User: What chemical problem does a binder face on this bacterial repeat domain-containing protein from a Gemmatimonadota bacterium?

Model: The site joins leucine-rich helices to loops that are largely polar. A binder has to cover greasy side chains without stranding polar groups away from water. The structures and binding effects here are a model's plausible guesses, not measurements.

User: The target sequence is: MQWSGGQPRSFTYIASATPDTLTVTLARAHRISYTTTLGGKITASVPTDTFVTEGTAVTLTATDTSSLRTFVGWAGDTVTKHVSITLPMTRPYSVRAVFLEPFNTAEVVAQLLTGTSALTAAQLSDLDQLGNNNGTFDLGDFLAWVEATRAPLSAQQRALLGGVTTKKGAPR

The starting design, an 82-residue minibinder, is: MSDEEFLILFFEIIKENGFIPKSEYLSREERDIYDNAQQELFDVLKKLKSGEYTPEEVEIKIDELSKELKKSRKEYFERVNQ

Predicted starting complex, target first:
């Protein structure tokens, strides 16, 4: 097969028998993979790296395990701030539950715009895992961080973002 | 322009021109399409900030990037819905 790197098809063998006949039914299945960063855990209806029959709902719940980090959202094949998600397994899913320490907004902005900040490589890697996970801190990671954390921006920037970012988790 | 004004302009443009995905459930390929378009737009706006591009050149570039994003999304959906 020359299509490596695509979404492989997997089948679950289901056998049934009638008095004089053996019938084999193949059902499509999809892989579910999930990981977490430091600071939390995932509780799920199936183990990670499991093939699940097509159409089965898989529920994943993120829970904080550290006072130094807070759940900020899911990344990967789904992007949302809901602590619990239900994935209709109509295709493979790979998702990450991301827990972050607080970041100084001015340092994150400086890193994005000038490439220089007080942020460590580990901190930049944590931000990248929330975003596109491509090995470098970039615009995609910054936008994911702003969306997930409602990072403090100027009043004008918050007003522009309010219609987009606050509808999912409006501040009290 | 200041860093704050630059970020505001960028956020206005991505919001108004459809550079933000509508769904929370995107494939990796679909997400990459949006991420690439957003990065290209960001780079265009950095050239406006530096003076390399005029506002008129930037408007042309925004329109081109928006059309390219729509084309890439259309091609993606045509492949996955076959």
């Amino acid at each position: 097969m020359q299509w490596s790197g695509g979404q492989p098809r997997s089948f679950t063998y289901i056998a049934s028998a009638t008095p004089d006949t053996l019938t084999v039914t193949l059902a499509r299945a999809h892989r579910i993979s999930y990981t977490t960063t430091l600071g939390g855990k995932i509780t799920a209806s199936v183990p990670t790296d499991t093939f699940v029959t097509e159409g089965t709902a898989v529920t994943l719940t993120a829970t904080d395990t550290s006072s130094l980090r807070t759940f900020v959202g899911w990344a990967g094949d789904t992007v949302t701030k809901h602590v619990s998600i239900t994935l209709p397994m109509t295709r493979p899913y790979s998702v990450r539950a991301v827990f972050l320490e607080p970041f100084n907004t001015a340092e994150v902005v400086a890193q994005l715009l000038t490439g220089t900040s007080a942020l460590t490589a580990a901190q930049l890697s944590d931000l990248d895992q929330l975003g596109n996970n491509n090995g470098t801190f970039d615009l995609g990671d910054f936008l994911a961080w702003v969306e997930a954390t409602r990072a403090p921006l100027s009043a004008q920037q918050r007003a522009l973002l309010g219609g987009v970012t606050t509808k999912k988790g409006a501040p009290r | 322009m200041s860093d704050e004004e630059f970020l505001i302009l960028f956020f206005e443009i991505i919001k108004e021109n459809g550079f933000i995905p509508k769904s929370e459930y995107l494939s990796r390929e679909e997400r990459d399409i949006y991420d690439n378009a957003q990065q290209e737009l960001f780079d265009v706006l950095k050239k406006l900030k530096s003076g390399e591009y005029t506002p008129e050149e930037v408007e042309i570039k925004i329109d081109e990037l928006s059309k390219e994003l729509k084309k890439s999304r259309k091609e993606y959906f045509e492949r996955v819905n076959q």

In the first trial, what comes of changing the binder's arginine 31 to asparagine, in helix 2?

Model: The predicted effect is about neutral, so the starting design remains the working design. Arg31 hydrogen-bonds to the backbone of the target's Gly76 and rests against Val79. The shorter Asn31 keeps the bond but loses Val79, while the binder's Glu4 leaves the target's Gln157. Neither lost contact seems essential in this pose.

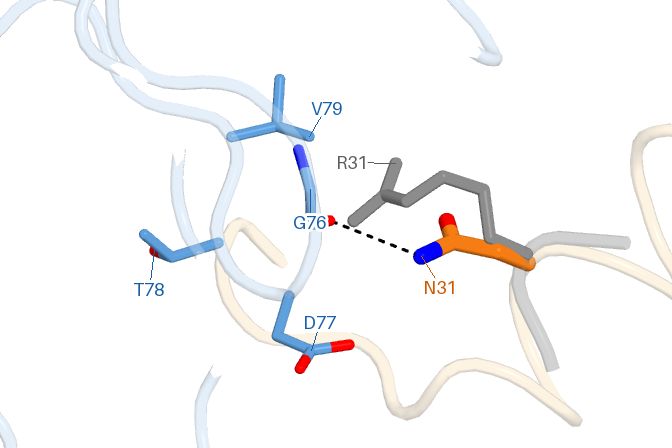
Arginine 31 to asparagine near the target's Gly76 through Val79, with the old side chain gray, the new one orange and target residues blue. Each close-up shows one of several predicted models, with close polar atoms joined by dashes; a bond that most other predictions lack is treated as absent in the text.

User: What about phenylalanine 42 to methionine, in the same helix?

Model: It ranks lower and is dropped. Phe42 lies against the target's Leu112, Leu113 and Leu139, whereas the methionine variant cannot be placed reliably. Both side chains are hydrophobic, but a broad, rigid ring probably covers this leucine cluster better than a thin, flexible chain.

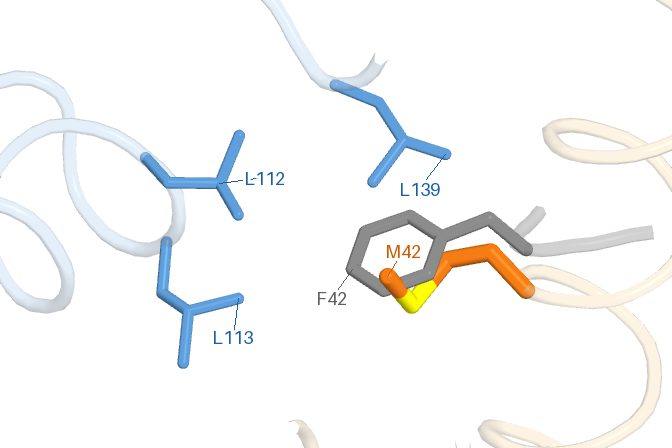
Phenylalanine 42 to methionine, with the target's Leu112, Leu113 and Leu139.

User: And phenylalanine 10 to tyrosine, in helix 1?

Model: That is predicted to weaken binding, so Phe10 stays. Its ring meets the target's Leu139 and Leu143, and with tyrosine the pose becomes uncertain. The added hydroxyl may be the difficulty, since leucine side chains offer it no hydrogen bond.

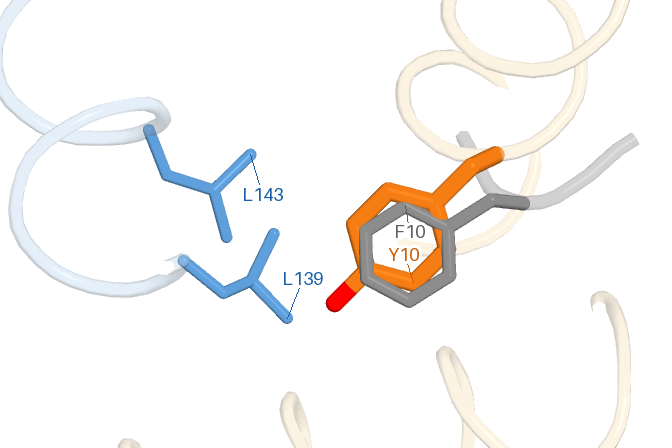
Phenylalanine 10 to tyrosine beside the target's Leu139 and Leu143.

User: How does aspartate 3 to tryptophan fare, near the start of that helix?

Model: It is computed to be strongly unfavorable and is discarded. Asp3 touches the target's Leu113, but the tryptophan variant has no dependable pose. The large ring may not fit, or the helix may miss an acidic residue, which often stabilizes a first turn.

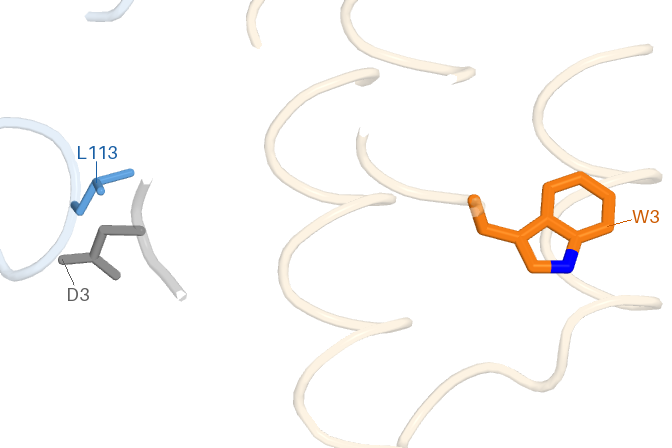
Aspartate 3 to tryptophan near the target's Leu113, with the variant laid onto the earlier pose.

User: What happens with leucine 26 to glutamate, in the loop between the helices?

Model: The ranking is about level, and the working design stands. Leu26 only grazes the target's Gly76 and Asp77, and Glu26 finds no lasting partner. The binder shifts, bringing its Ile20 onto the target's Val164 and taking its Phe10 off Leu143, a gain and a loss that may cancel.

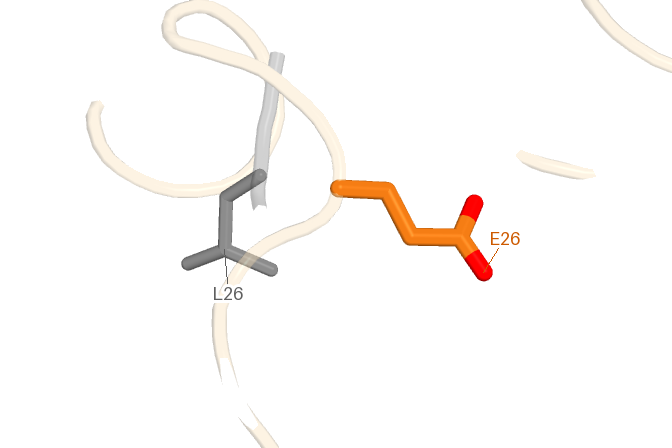
Leucine 26 to glutamate, with the old binder laid onto the new pose and no target residue close enough to draw.

User: Suppose helix 1 takes both glutamate 4 to threonine and lysine 15 to valine?

Model: The pair ranks far lower, and neither change is kept. Beforehand, Glu4 leans on the target's Gln157 and Lys15 skims Gly163; afterward, no trustworthy pose emerges. Both replacements branch near the backbone, which tends to destabilize helices, but their effects cannot be separated.

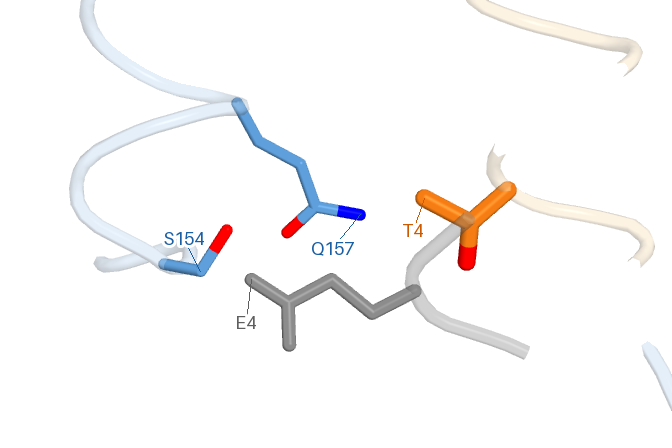
Glutamate 4 to threonine near the target's Ser154 and Gln157, with the variant laid onto the earlier pose.

User: What does leucine 26 to isoleucine do?

Model: The predicted effect is negative, so leucine remains. Its faint contact with the target's Gly76 and Asp77 gives way to an uncertain pose. Since glutamate is tolerated here, that contact hardly explains the result; isoleucine's branching may suit the loop's shape poorly.

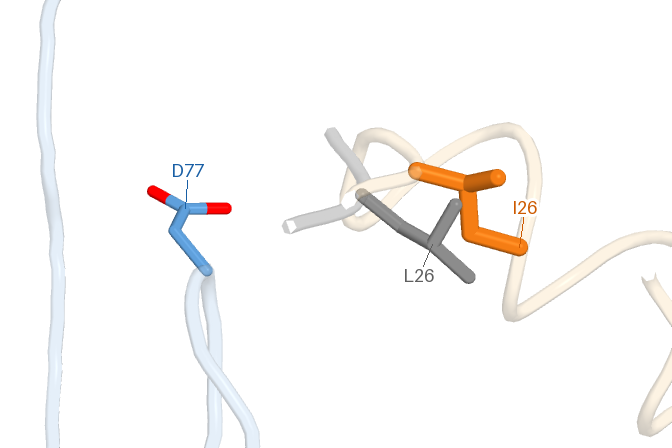
Leucine 26 to isoleucine beside the target's Asp77.

User: And its loop neighbor, tyrosine 25 to proline?

Model: This is predicted to strengthen binding, and it becomes the working design. Tyr25 rests on the target's Thr78, while Pro25 sits against Thr80 in a shifted pose. The binder's Glu24 also reaches Thr80, and its Leu26 forms a backbone-to-backbone hydrogen bond with Val79. Farther off, the binder's Lys15 settles on Gly163 and its Glu4 leaves Gln157. Proline restricts the backbone, and plausibly holds this loop in a shape that pairs with the target's.

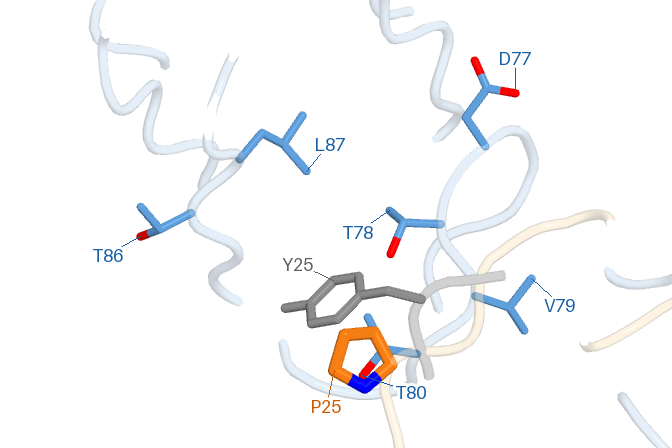
Tyrosine 25 to proline, with the target's Asp77 through Thr80, Thr86 and Leu87.

User: How does lysine 15 to alanine compare with that?

Model: It ranks higher and joins Pro25 in the working design. Lys15 lies against the target's Gly163, whereas Ala15 just brushes Val164. The contacts don't explain the gain, though alanine favors helices and avoids confining a long, charged side chain.

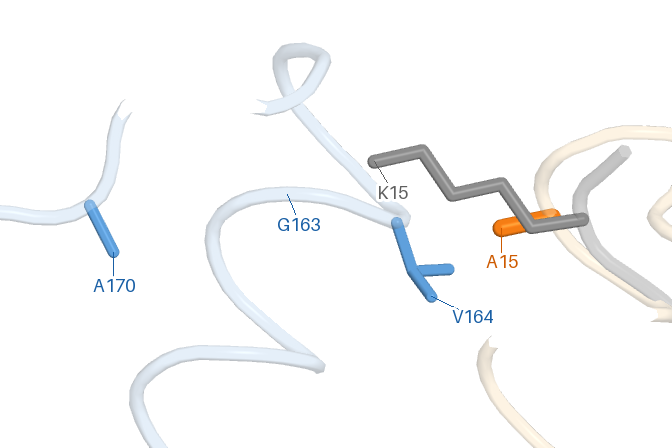
Lysine 15 to alanine near the target's Gly163, Val164 and Ala170.

User: What about arginine 28 to isoleucine, at the start of helix 2?

Model: The predicted effect is strongly negative, so Arg28 stays. Both residues touch the target's Gly76 and Asp77, but only the arginine design has a backbone-to-backbone hydrogen bond with Asp77. As the pose moves, the binder's Leu7 loses Leu113, its Pro25 loses Thr80, and its Phe11 trades Phe142 for Leu143. Arginine, whose charge suits an aspartate neighbor, may help position the whole binder.

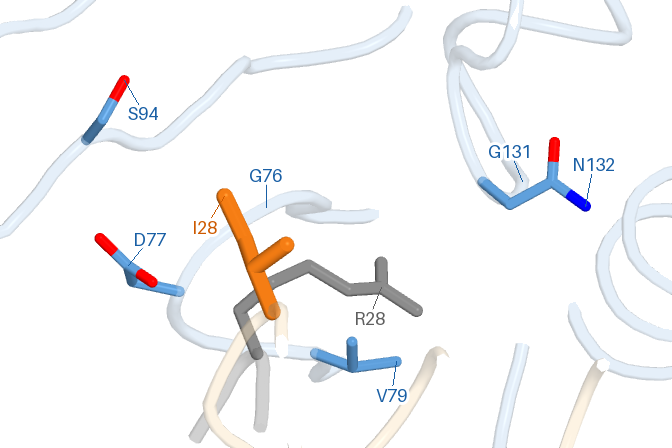
Arginine 28 to isoleucine among the target's Gly76, Asp77, Val79, Ser94, Gly131 and Asn132.

User: And arginine 31 to glutamine?

Model: It ranks far below the working design and is set aside. Arg31 rests on the target's Val79, while Gln31 makes no persistent contact. The binder's Leu7, Phe11 and Pro25 also lose Leu113, Phe142 and Thr80, respectively. Asparagine is tolerated here in the starting design, so any need for arginine seems to depend on the surrounding loop and pose.

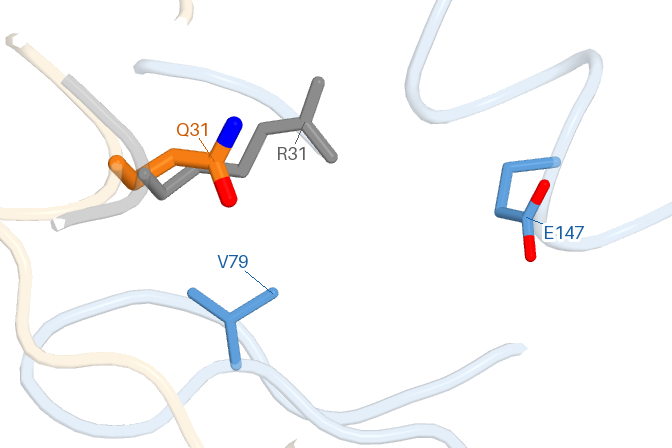
Arginine 31 to glutamine, with the target's Val79 and Glu147.

User: What is the outcome of phenylalanine 11 to tyrosine, in helix 1?

Model: It is computed to be unfavorable and is not adopted. Phe11 nestles among the target's Phe142, Leu153 and Leu161, but Tyr11 only grazes Val146. The hydroxyl probably keeps the ring out of that nonpolar pocket. The binder's Glu24 also ends up near the target's Glu147, where the like charges may repel.

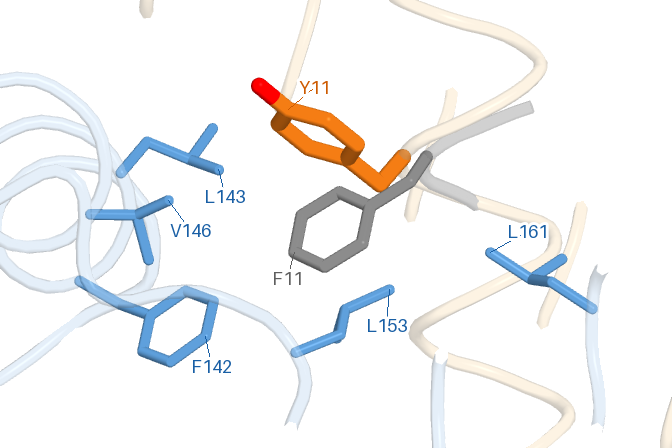
Phenylalanine 11 to tyrosine amid the target's Phe142, Leu143, Val146, Leu153 and Leu161.

User: What if leucine 26 to arginine comes together with arginine 31 to glutamine?

Model: Together they are predicted to strengthen binding greatly, and both enter the working design. Arg26 retains the backbone hydrogen bond to the target's Val79, adds side-chain contact with it, and forms a salt bridge with Glu147. Gln31 now touches Val79, as Arg31 does before the change. Because glutamine alone ranks far lower, the rescue points to Arg26, which ties the binder to both a target loop and a target helix. Whether it needs Gln31 is untested.

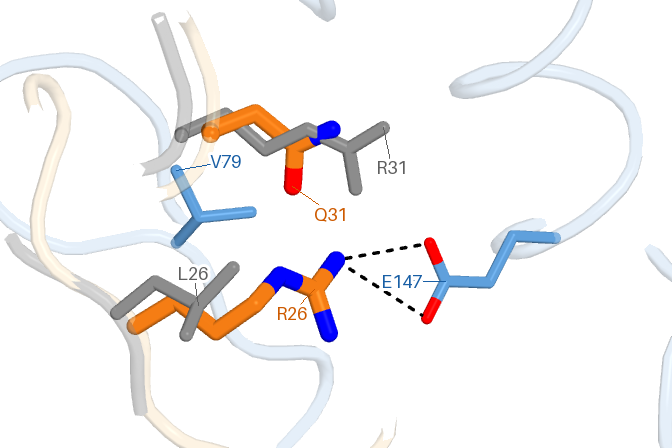
Leucine 26 to arginine and arginine 31 to glutamine beside the target's Val79 and Glu147.

User: How about isoleucine 8 to serine, in helix 1, with glutamate 24 to isoleucine, in the loop?

Model: The combination is computed to be highly unfavorable and is left behind. Ile8 contacts the target's Gln156, while Ser8 meets Leu160. Glu24 lies against Thr80 and hydrogen-bonds to it and to the Lys81 backbone; Ile24 lacks the polar side chain for this and has no stable contact. The binder shifts, its Phe11 losing Phe142, its Glu12 losing Leu160 and its Pro25 losing Thr80, although its Gln39 gains a bond to the Leu139 backbone. The lost hydrogen bonds are a plausible cause, but neither change is isolated.

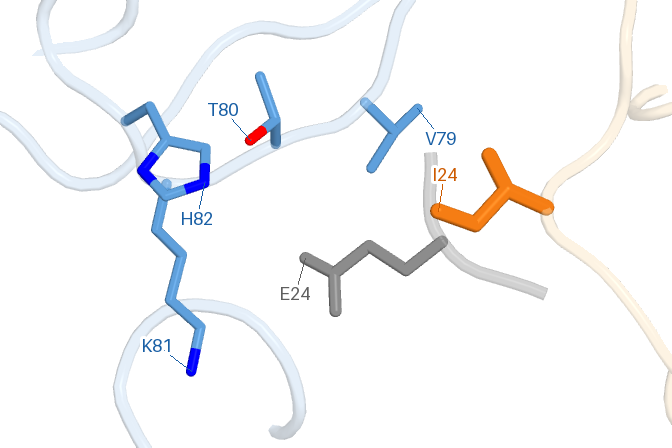
Glutamate 24 to isoleucine near the target's Val79, Thr80, Lys81 and His82.

User: What comes of proline 25 to leucine?

Model: It is predicted to weaken binding sharply, so proline is retained. Pro25 sits on the target's Thr80, whereas Leu25, in an altered pose, only skims Pro171. The binder's Glu24 loses its hold on Thr80 and Lys81 too. With tyrosine also ranking below proline, backbone shape seems to matter more here than bulk.

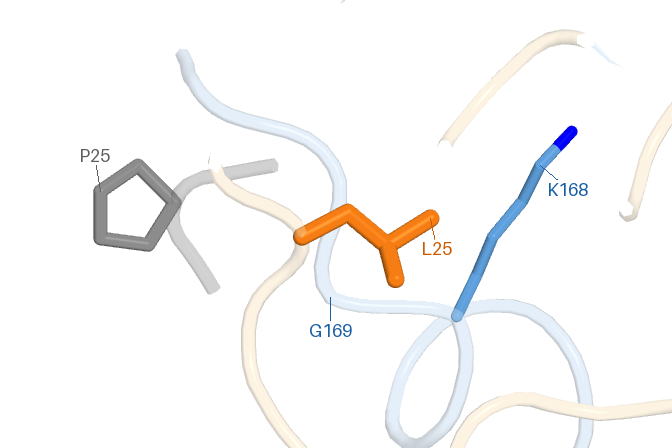
Proline 25 to leucine near the target's Lys168 and Gly169, with the old binder laid onto the new pose.

User: And serine 27 to tyrosine, in the same loop?

Model: That ranks much lower, leaving the working design unchanged. Ser27 lightly touches the target's Asp77 and Val79, while Tyr27 reaches Arg91 and the pose moves. The binder's Gln39 gains a bond to the Leu139 backbone, but its Phe10 loses Leu143, its Phe11 loses Phe142, and its Glu24 no longer hydrogen-bonds to Thr80. The ring appears to gain its contact by displacing the binder.

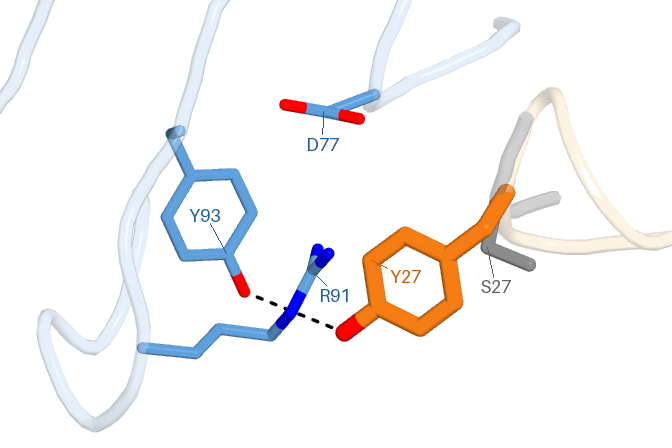
Serine 27 to tyrosine, with the target's Asp77, Arg91 and Tyr93.

User: Which design is best overall?

Model: The one carrying Ala15, Pro25, Arg26 and Gln31 ranks far above the start, and its interface is predicted with confidence.

Its sequence is: MSDEEFLILFFEIIAENGFIPKSEPRSREEQDIYDNAQQELFDVLKKLKSGEYTPEEVEIKIDELSKELKKSRKEYFERVNQ

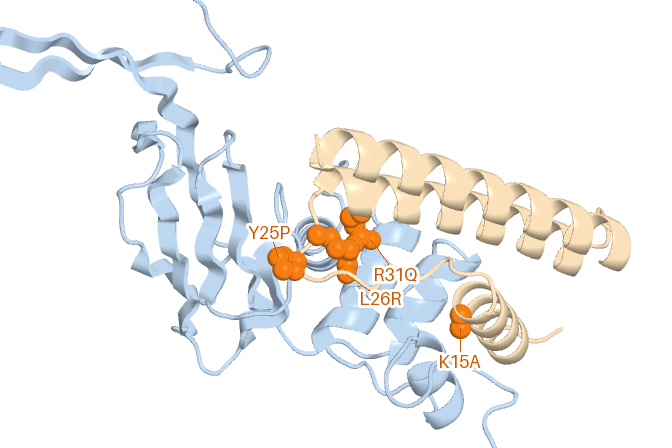
The whole final complex, with the target pale blue, the binder pale orange and the side chains that differ from the start as orange spheres.

User: So what does this target want from a binder?

Model: Against the target's helices, the predictions favor phenylalanines at binder positions 10, 11 and 42. Phe10 covers Leu139 and Leu143, Phe11 fills the pocket around Phe142, Leu153 and Leu161, and Phe42 spans Leu112, Leu113 and Leu139. The binder's Phe6 and Leu7 add nonpolar cover at Leu113, though neither is varied. Alanine is preferred to lysine at binder position 15.

Against the target's loops, they favor polar side chains on a well-shaped backbone. The binder's Glu24 bonds to Thr80 and Lys81, with Pro25 apparently setting the loop. Its Arg26 pairs with the Val79 backbone and bridges to Glu147, while its Arg28 bonds to the Asp77 and Gly131 backbones.

They disfavor hydroxyls on the binder's rings at 10 and 11, methionine at 42, large aromatics at 3 and 27, leucine or tyrosine at 25, isoleucine at 26 or 28, and glutamine at 31 without arginine at 26.